# Nanobody designs against thiamine biosynthesis protein ThiS

Target, ThiS: MLQNRVVSGQRGNMPKTIMIRLNGEEYSTGAATLAGLISELGLEQRMIAIERNLEVVPKSQYASTPLITGDRIELVHMIGGG

Starting nanobody, numbered sequentially rather than by an antibody scheme: QVQLVETGGGLVQAGGSLRLSCAASGSISSVIIMGWFRQAPGKEREFVATIFWNAGKTYYADSVKGRFTISRDNGKNMVYLQMHSLKPEDTAIYYCAANDQVSPRNPEAWKYWGQGTQVTVSS

Computed backbone of the complex, before any changes:
């Protein structure tokens, strides 16, 4: 049980990036959640809409929505109102 | 409605350096990403480097990593490409570009383009 108590991520500086499809492109991200992805892109203050794997994700769920390798993320920046 | 003007291109010897500048003007409030693309003779336009406007996150083509640096000055609406250790294969027209959607590498998805500046690297 000691494995879980050791801060043993020092087996070398392992890259913590995953590959997703973002708006149809391969994109390497270090983010673990949709909220992290939005922060990585600098879009916290923008009006956006997100689908993950064909399901709309409301903003209230960004922090609790994990990203996994192979996720399809469609992200639309909402401009001009409409 | 976004205008982009590149400067700084020219002729340089292999191993040399150049700094490209891009001035953005017009309706720039919707722009969320800017970058540089290039097109060599007989080739398709290709991704070089992009920068997310607010976060400052950068992304580079593998062929330029460690040699090129993209940066921005949000107060002046400027984006720069510092190029070092230039090689003959870097010869191309370099385009500044901007977009209002996230499309980090695909030139066909980008909305605003400059006229381009020629970079020629002699051996």
């Amino acid at each position: 049980m000691l494995q879980n108590r050791v801060v043993s991520g020092q087996r070398g500086n392992m890259p913590k990036t995953i590959m997703i499809r973002l708006n149809g492109e391969e994109y390497s991200t270090g983010a673990a959640t949709l909220a992290g992805l939005i922060s990585e892109l600098g879009l916290e203050q923008r009006m956006i809409a997100i689908e993950r794997n064909l399901e709309v994700v409301p903003k209230s769920q960004y922090a609790s929505t994990p990203l996994i390798t192979g996720d399809r993320i469609e992200l639309v920046h909402m401009i001009g109102g409409g | 409605q976004v205008q982009l003007v590149e400067t700084g291109g020219g002729l340089v010897q292999a191993g040399g350096s150049l700094r490209l500048s891009c001035a953005a003007s017009g309706s720039i409030s919707s722009v969320i990403i800017m970058g540089w693309f290039r097109q060599a003779p007989g080739k398709e336009r290709e991704f070089v480097a992009t920068i997310f406007w607010n976060a400052g996150k950068t992304y580079y083509a593998d062929s330029v990593k460690g040699r090129f640096t993209i940066s921005r000055d949000n107060g002046k609406n400027m984006v720069y490409l510092q190029m070092h250790s230039l090689k003959p294969e870097d010869t191309a027209i370099y385009y500044c570009a901007a977009n209002d959607q996230v499309s980090p590498r695909n030139p066909e998805a980008w909305k605003y383009w400059g006229q381009g500046t020629q970079v020629t690297v002699s051996s």

No binding was measured; every structure and outcome here is a computed prediction.

## N54K and Q101I

The starting nanobody is the first reference. Its N54, in CDR2, lies against target G42 and hydrogen-bonds to that residue's backbone, while Q101, in CDR3, does the same with target H77. Variant N54K/Q101I is predicted to be strongly affinity-lowering. It has no reliable pose, so new contacts cannot be read. Isoleucine cannot replace glutamine's side-chain hydrogen bond, and lysine brings positive charge near target R46, but either change could be responsible.

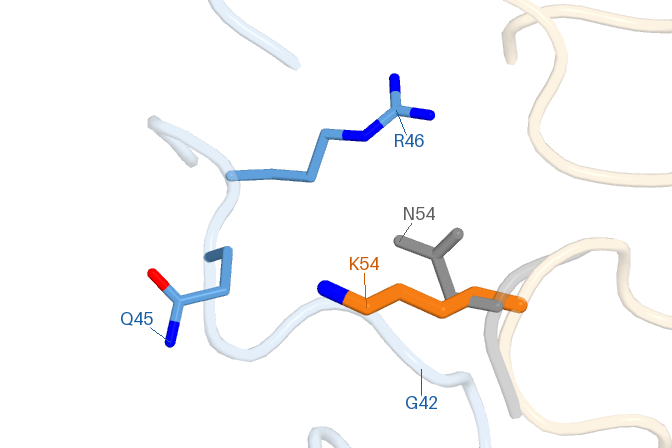
N54K beside target G42, Q45 and R46, with the old side chain in gray, the new one in orange and target residues in blue. Dashes in these pictures mark polar contacts in a single prediction; the text goes by what most predictions agree on, which may be fewer bonds.

## F52W and A55P

F52 and A55 in CDR2 both rest against L41, in a target helix. With F52W and A55P, binding would probably be severely compromised. No dependable complex emerges. The larger ring may crowd the helix, or proline may distort the loop; the pair does not separate these possibilities.

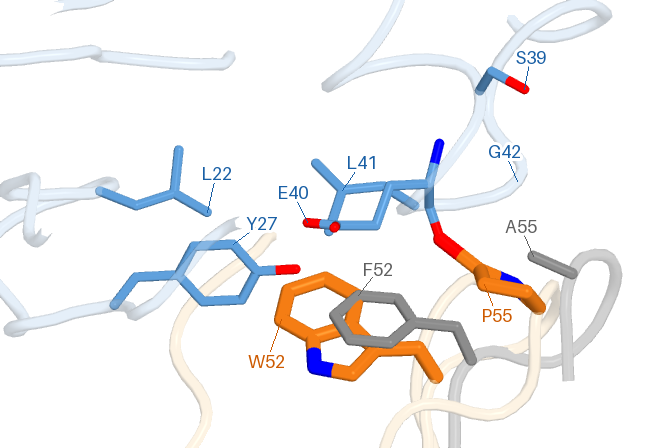
F52W and A55P with target L22, Y27 and S39 through G42.

## S29G

S29 in CDR1 hydrogen-bonds to target R46 through its own backbone. Following S29G, the nanobody is expected to bind about as strongly as before. Glycine makes the same bond, which suggests that the serine side chain adds little. The reference keeps S29.

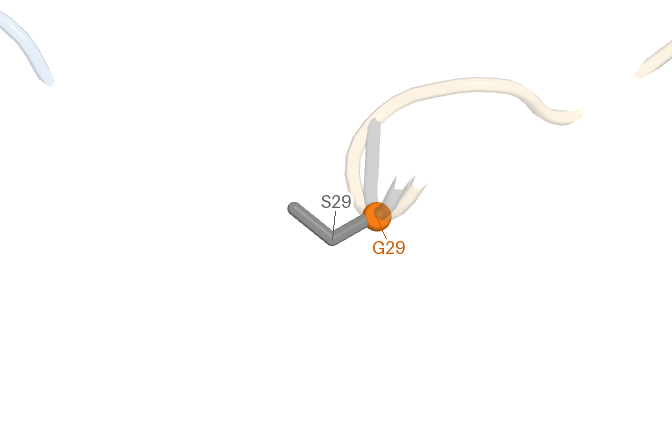
S29G, with no target residue near enough to be drawn.

## D100E and Q101R

D100 in CDR3 makes a backbone hydrogen bond to target H77 and leans on target I79; its neighbor Q101 bonds to the H77 backbone. The takeaway for D100E with Q101R is that predicted binding deteriorates sharply. The pose is too uncertain to interpret. Glutamate only lengthens an acid, whereas arginine adds both bulk and charge, making it the likelier culprit, though neither is isolated.

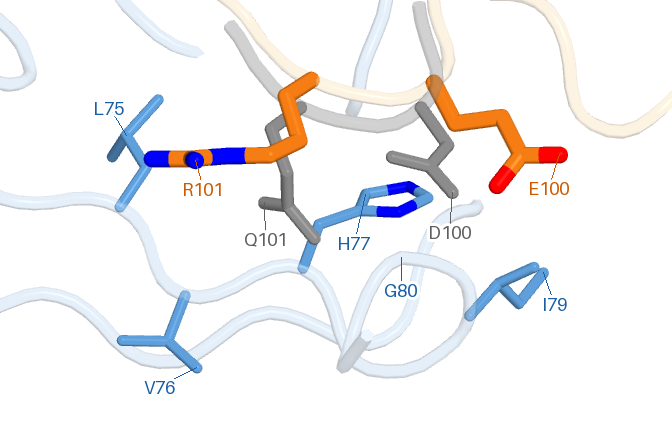
D100E and Q101R with target L75, V76, H77, I79 and G80.

## I32A

I32 in CDR1 nestles against target L43, R46 and H77. Variant I32A is predicted to be affinity-lowering. Alanine hardly reaches those residues. Elsewhere, binder F52 gains contact with target Y27 and binder K57 forms a salt bridge with target E40, but these apparently do not make up for the lost hydrophobic packing. I32 stays.

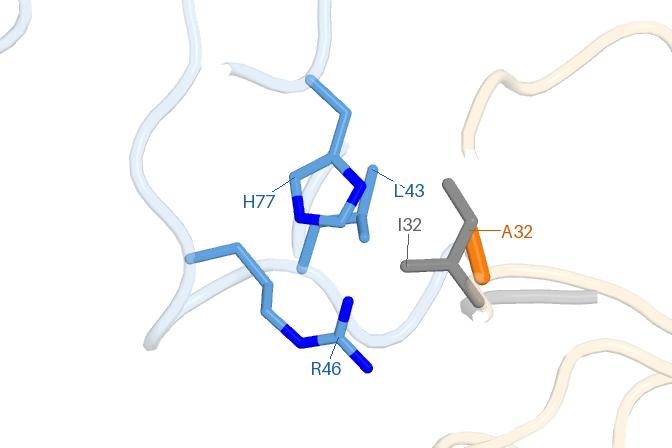
I32A with target L43, R46 and H77.

## N54G and S103T

Binder N54 bonds to the backbone of target G42, and S103 in CDR3 hydrogen-bonds to target E25. With N54G and S103T, binding would probably be improved, and this design becomes the reference.

The contacts do not explain the gain: G54 only grazes G42, and T103 only grazes E25. Glycine may ease the CDR2 turn, or threonine's branching may steady CDR3, but neither change can be credited alone.

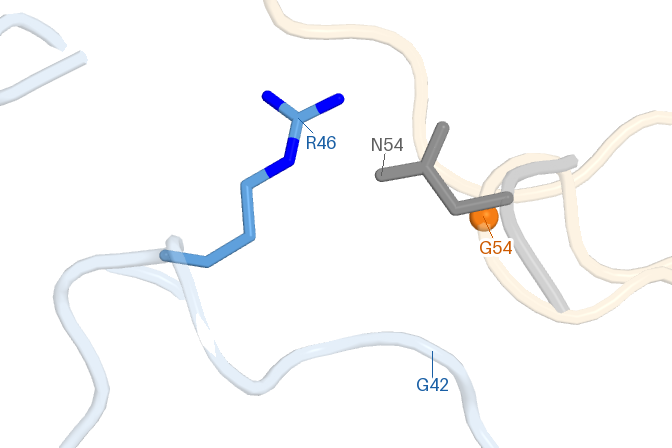
N54G with target G42 and R46.

## D100K and T103K

In the reference, D100 contacts target H77 and I79, and T103 sits lightly against target E25. Following D100K and T103K, the nanobody is expected to bind far more weakly. No credible pose is found. Although lysine might seem a natural partner for E25, two long, positive side chains may be too much for this closely fitted loop. Their separate effects are unknown.

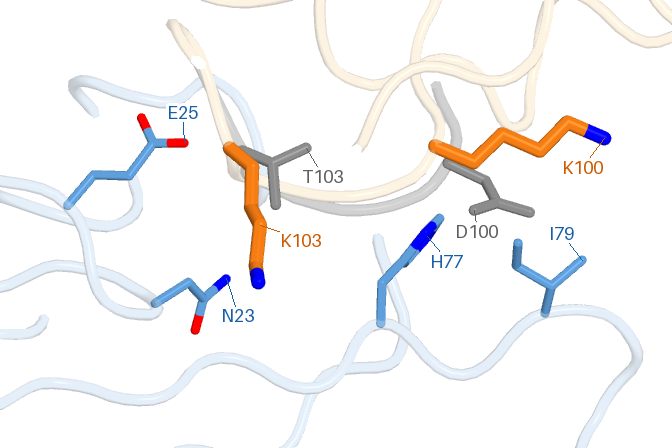
D100K and T103K with target N23, E25, H77 and I79.

## D100M

Binder D100 bonds through its backbone to target H77 and lies against target I79. For D100M alone, the computed result is that binding deteriorates. Methionine keeps both contacts, and binder K57 gains a salt bridge to target E40, so the contacts do not account for the loss. Aspartate's charge or compactness may matter despite its hydrophobic neighbor. D100 stays.

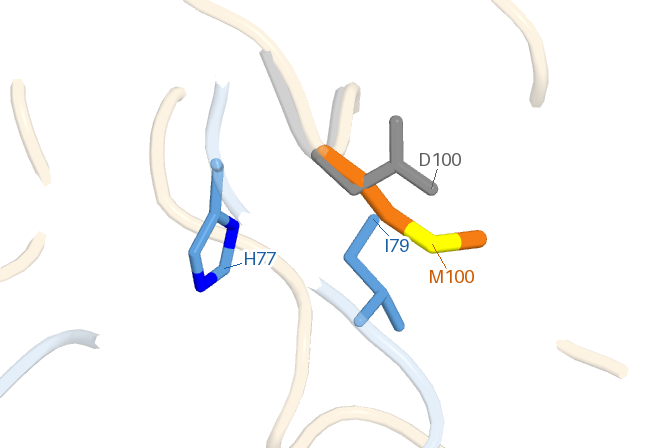
D100M with target H77 and I79.

## A55G and D100I

Binder A55 now only brushes target S39 through G42, while D100 holds its place at target H77 and I79. Variant A55G/D100I is predicted to be strongly affinity-lowering. Its placement on the target is unreliable. A second glycine next to G54 may loosen CDR2, and isoleucine, like methionine, removes the acid at 100; either or both could contribute.

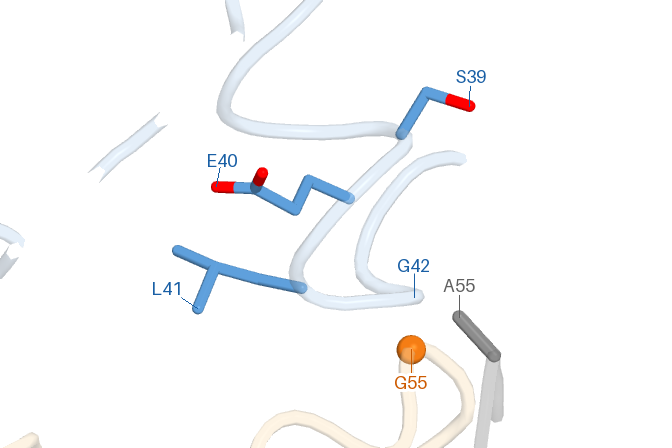
A55G with target S39, E40, L41 and G42.

## A55S

Binder A55 makes only glancing contact with the end of the target helix, from S39 to the adjoining G42. With A55S, binding would probably be improved. The serine hydrogen-bonds to the backbone of target E40. Helix ends often expose carbonyl groups, and a small hydroxyl plausibly satisfies one without crowding. S55 joins G54 and T103 in the reference.

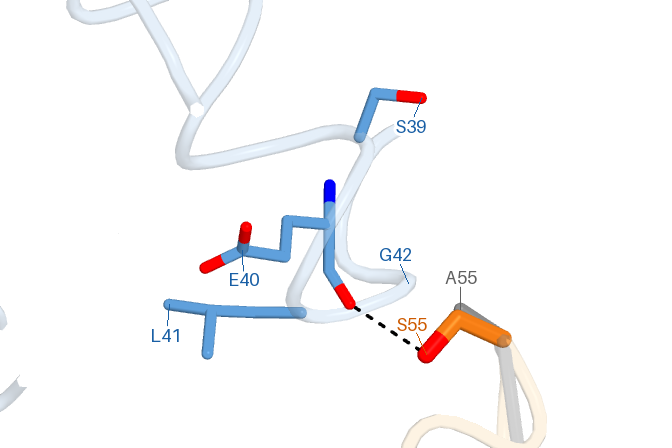
A55S with target S39, E40, L41 and G42.

## R105I and N106M

In CDR3, R105 and N106 both make backbone hydrogen bonds to target E25, and R105 also bonds to the backbone of target E26. Following R105I and N106M, the nanobody is expected to bind much more weakly. No trustworthy pose remains. Two hydrophobic side chains probably suit this acidic strand poorly, and may reshape the loop enough to disturb its backbone bonds. Neither change is tested alone.

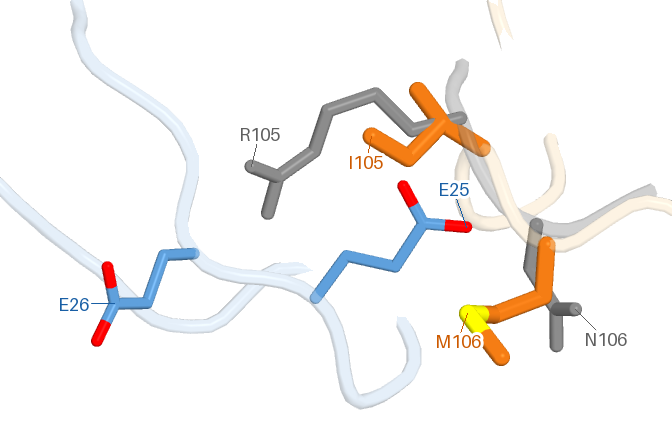
R105I and N106M, laid onto the reference's pose, with target E25 and E26.

## P104L

P104 in CDR3 rests on the ring of target Y27. The takeaway for P104L is that predicted binding improves. Leucine keeps the Y27 contact and adds a backbone hydrogen bond to target E25. Proline has no backbone NH to donate, so replacing it likely frees a donor while preserving a hydrophobic partner for the ring. L104 is carried into the reference.

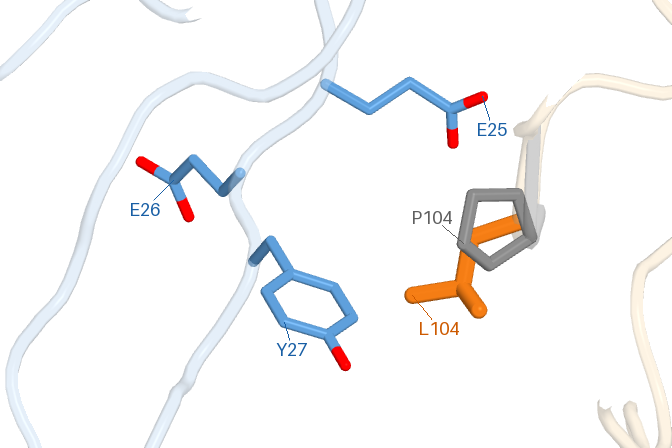
P104L with target E25, E26 and Y27.

## D100W

Binder D100 still has its backbone bond to target H77 and its contact with target I79. Variant D100W is predicted to be affinity-lowering. Tryptophan retains both, and binder Q101 gains contact with target V76, so again no lost contact explains the result. Together with D100M, this suggests that a larger, uncharged hydrophobe is a poor trade for the acid. The reference is unchanged.

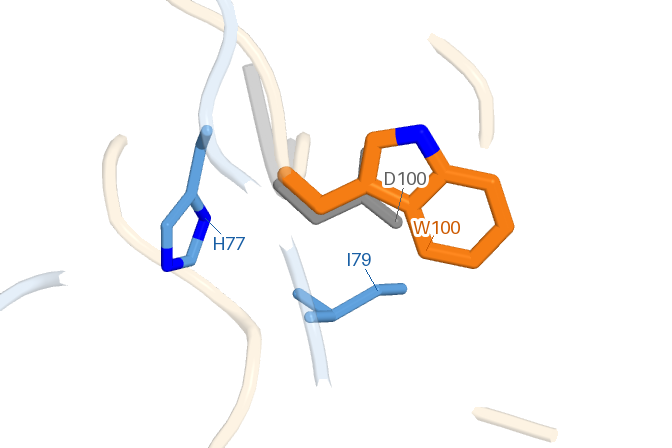
D100W with target H77 and I79.

## I32L

Binder I32 fills the space among target L43, R46 and H77. With I32L, binding would probably be essentially untouched. Leucine packs against the same residues. Set beside I32A, this implies that hydrophobic volume matters more here than the exact branching. The reference keeps isoleucine.

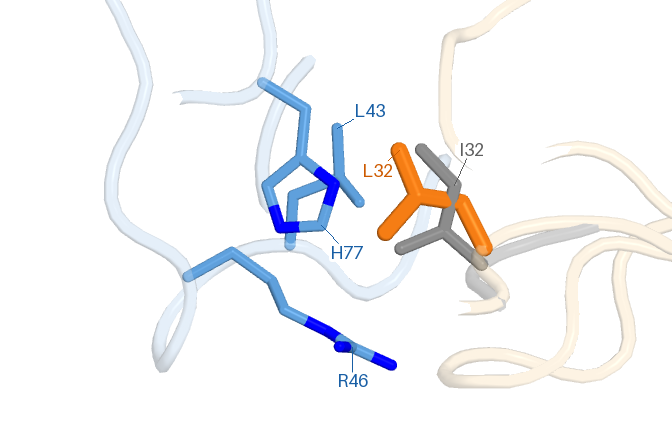
I32L with target L43, R46 and H77.

## S30T

S30 in CDR1 lies against target I79. Following S30T, the nanobody is expected to bind about as well as before. Threonine only skims target R46, H77 and I79, so its extra methyl seems to find nothing useful to fill. The change is not kept.

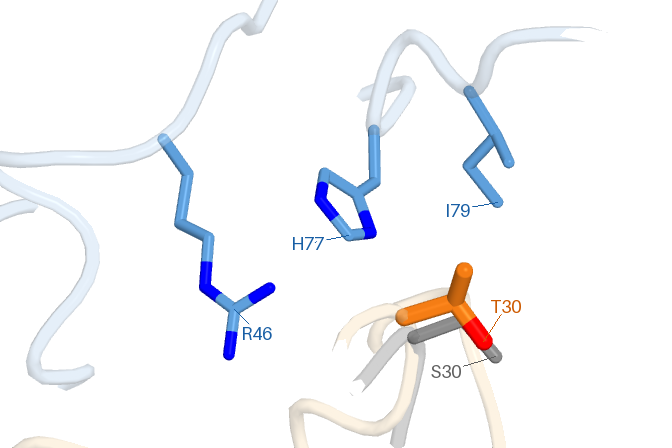
S30T with target R46, H77 and I79.

## I32L and D100E

Binder I32 contacts target L43, R46 and H77, and binder D100 contacts target H77 and I79. For I32L with D100E, predicted binding holds steady. Both new residues keep the old contacts, and neither is carried forward.

Since I32L alone makes little difference, glutamate appears acceptable at 100, which points to charge more than shortness as the useful property. It also adds suspicion to Q101R in the earlier D100E/Q101R design, although that had a different background.

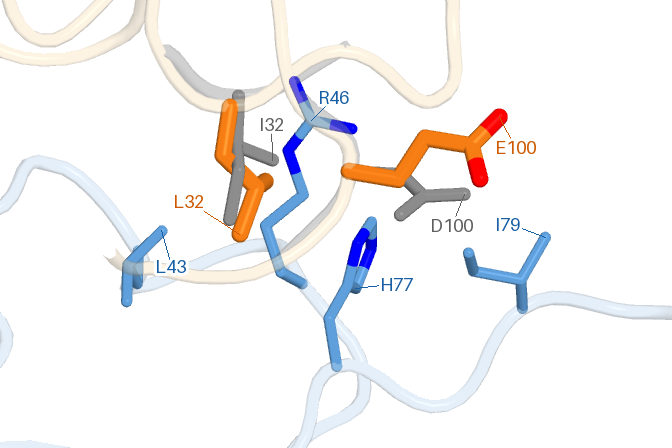
I32L and D100E with target L43, R46, H77 and I79.

## T103L

In the current reference, binder T103 hydrogen-bonds to target E25, as the original serine did. Variant T103L is predicted to be affinity-lowering. Leucine makes only marginal contact with E25 and has no hydroxyl to offer. A small polar side chain probably fits better beside this acid, so T103 stays.

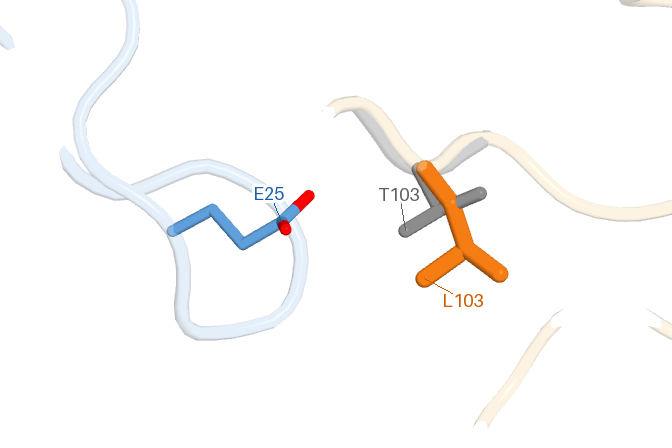
T103L with target E25.

## S30D

Binder S30 touches target I79, with target R46 nearby. With S30D, binding would probably be much the same. Aspartate keeps the I79 contact but forms no salt bridge to R46. As with threonine, the position seems tolerant of small polar residues without rewarding them. The reference keeps serine.

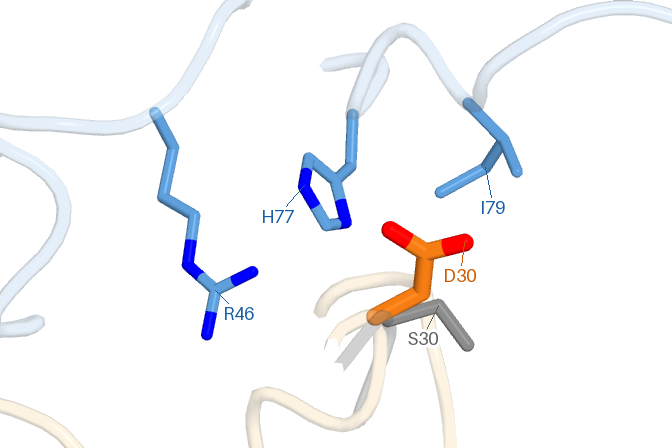
S30D with target R46, H77 and I79.

## Y59W

In the reference, Y59 of CDR2 packs against target Y27 and hydrogen-bonds both to it and to the backbone of target S28. Following Y59W, the nanobody is expected to bind about as strongly as before. Tryptophan loses those bonds but lies against both Y27 and S28, so its broader ring may compensate. Y59 is retained.

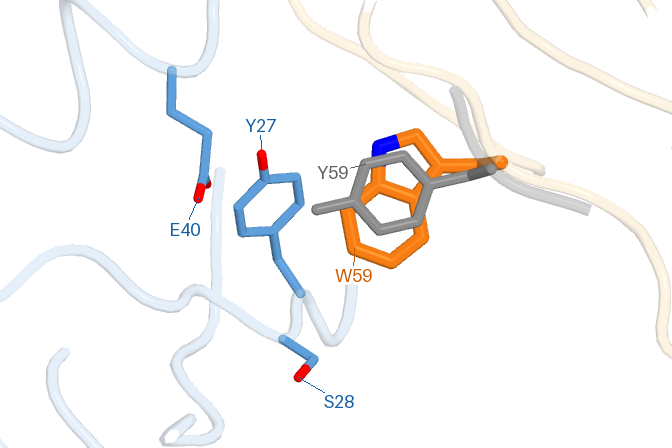
Y59W with target Y27, S28 and E40.

## The final design

The best design carries N54G, A55S, S103T and P104L. It has a confidently modelled interface and is predicted to bind far better than the starting nanobody.

Final sequence: QVQLVETGGGLVQAGGSLRLSCAASGSISSVIIMGWFRQAPGKEREFVATIFWGSGKTYYADSVKGRFTISRDNGKNMVYLQMHSLKPEDTAIYYCAANDQVTLRNPEAWKYWGQGTQVTVSS

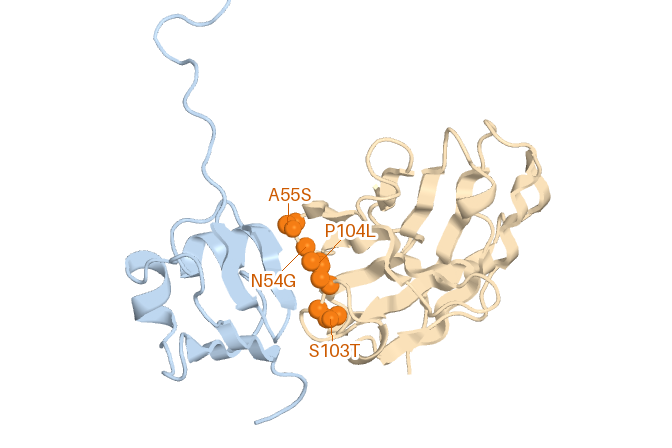
The whole final complex, with the target in pale blue, the nanobody in pale orange and the side chains that differ from the start as orange spheres.

## What ThiS wants from a binder

The predictions favor a CDR3 that hydrogen-bonds extensively with the target, often through backbone atoms. Binder residues 100 and 101 engage target H77, V102 meets target L22 and N23, and residues 103 to 105 engage target E25 through Y27. Position 100 does best with an acid, and 103 with a small hydroxyl-bearing residue. At 104, leucine is preferred to proline, probably because it both covers Y27 and donates a backbone bond. Q101, R105 and N106 are safest left alone, though they are only ever changed in pairs of changes.

In CDR2, the predictions favor serine at 55 to bond to the backbone of target E40, and accept either tyrosine or tryptophan at 59 against target Y27. F52 packs against target Y27 and L41, and K57 against target E40. Glycine at 54 is supported only together with T103.

In CDR1, position 32 needs a hydrophobe the size of isoleucine or leucine against target L43, R46 and H77. Positions 29 and 31 hold target R46 through their backbones, and the small substitutions tried at 29 and 30 make little difference.

The predictions argue against shrinking residue 32, putting large hydrophobes at 100, or replacing the hydroxyl-bearing residue at 103 with leucine. Every design that introduces lysine or arginine also fares very poorly, as do those with proline or glycine at 55, but each contains two changes, so these are cautions rather than rules for single positions.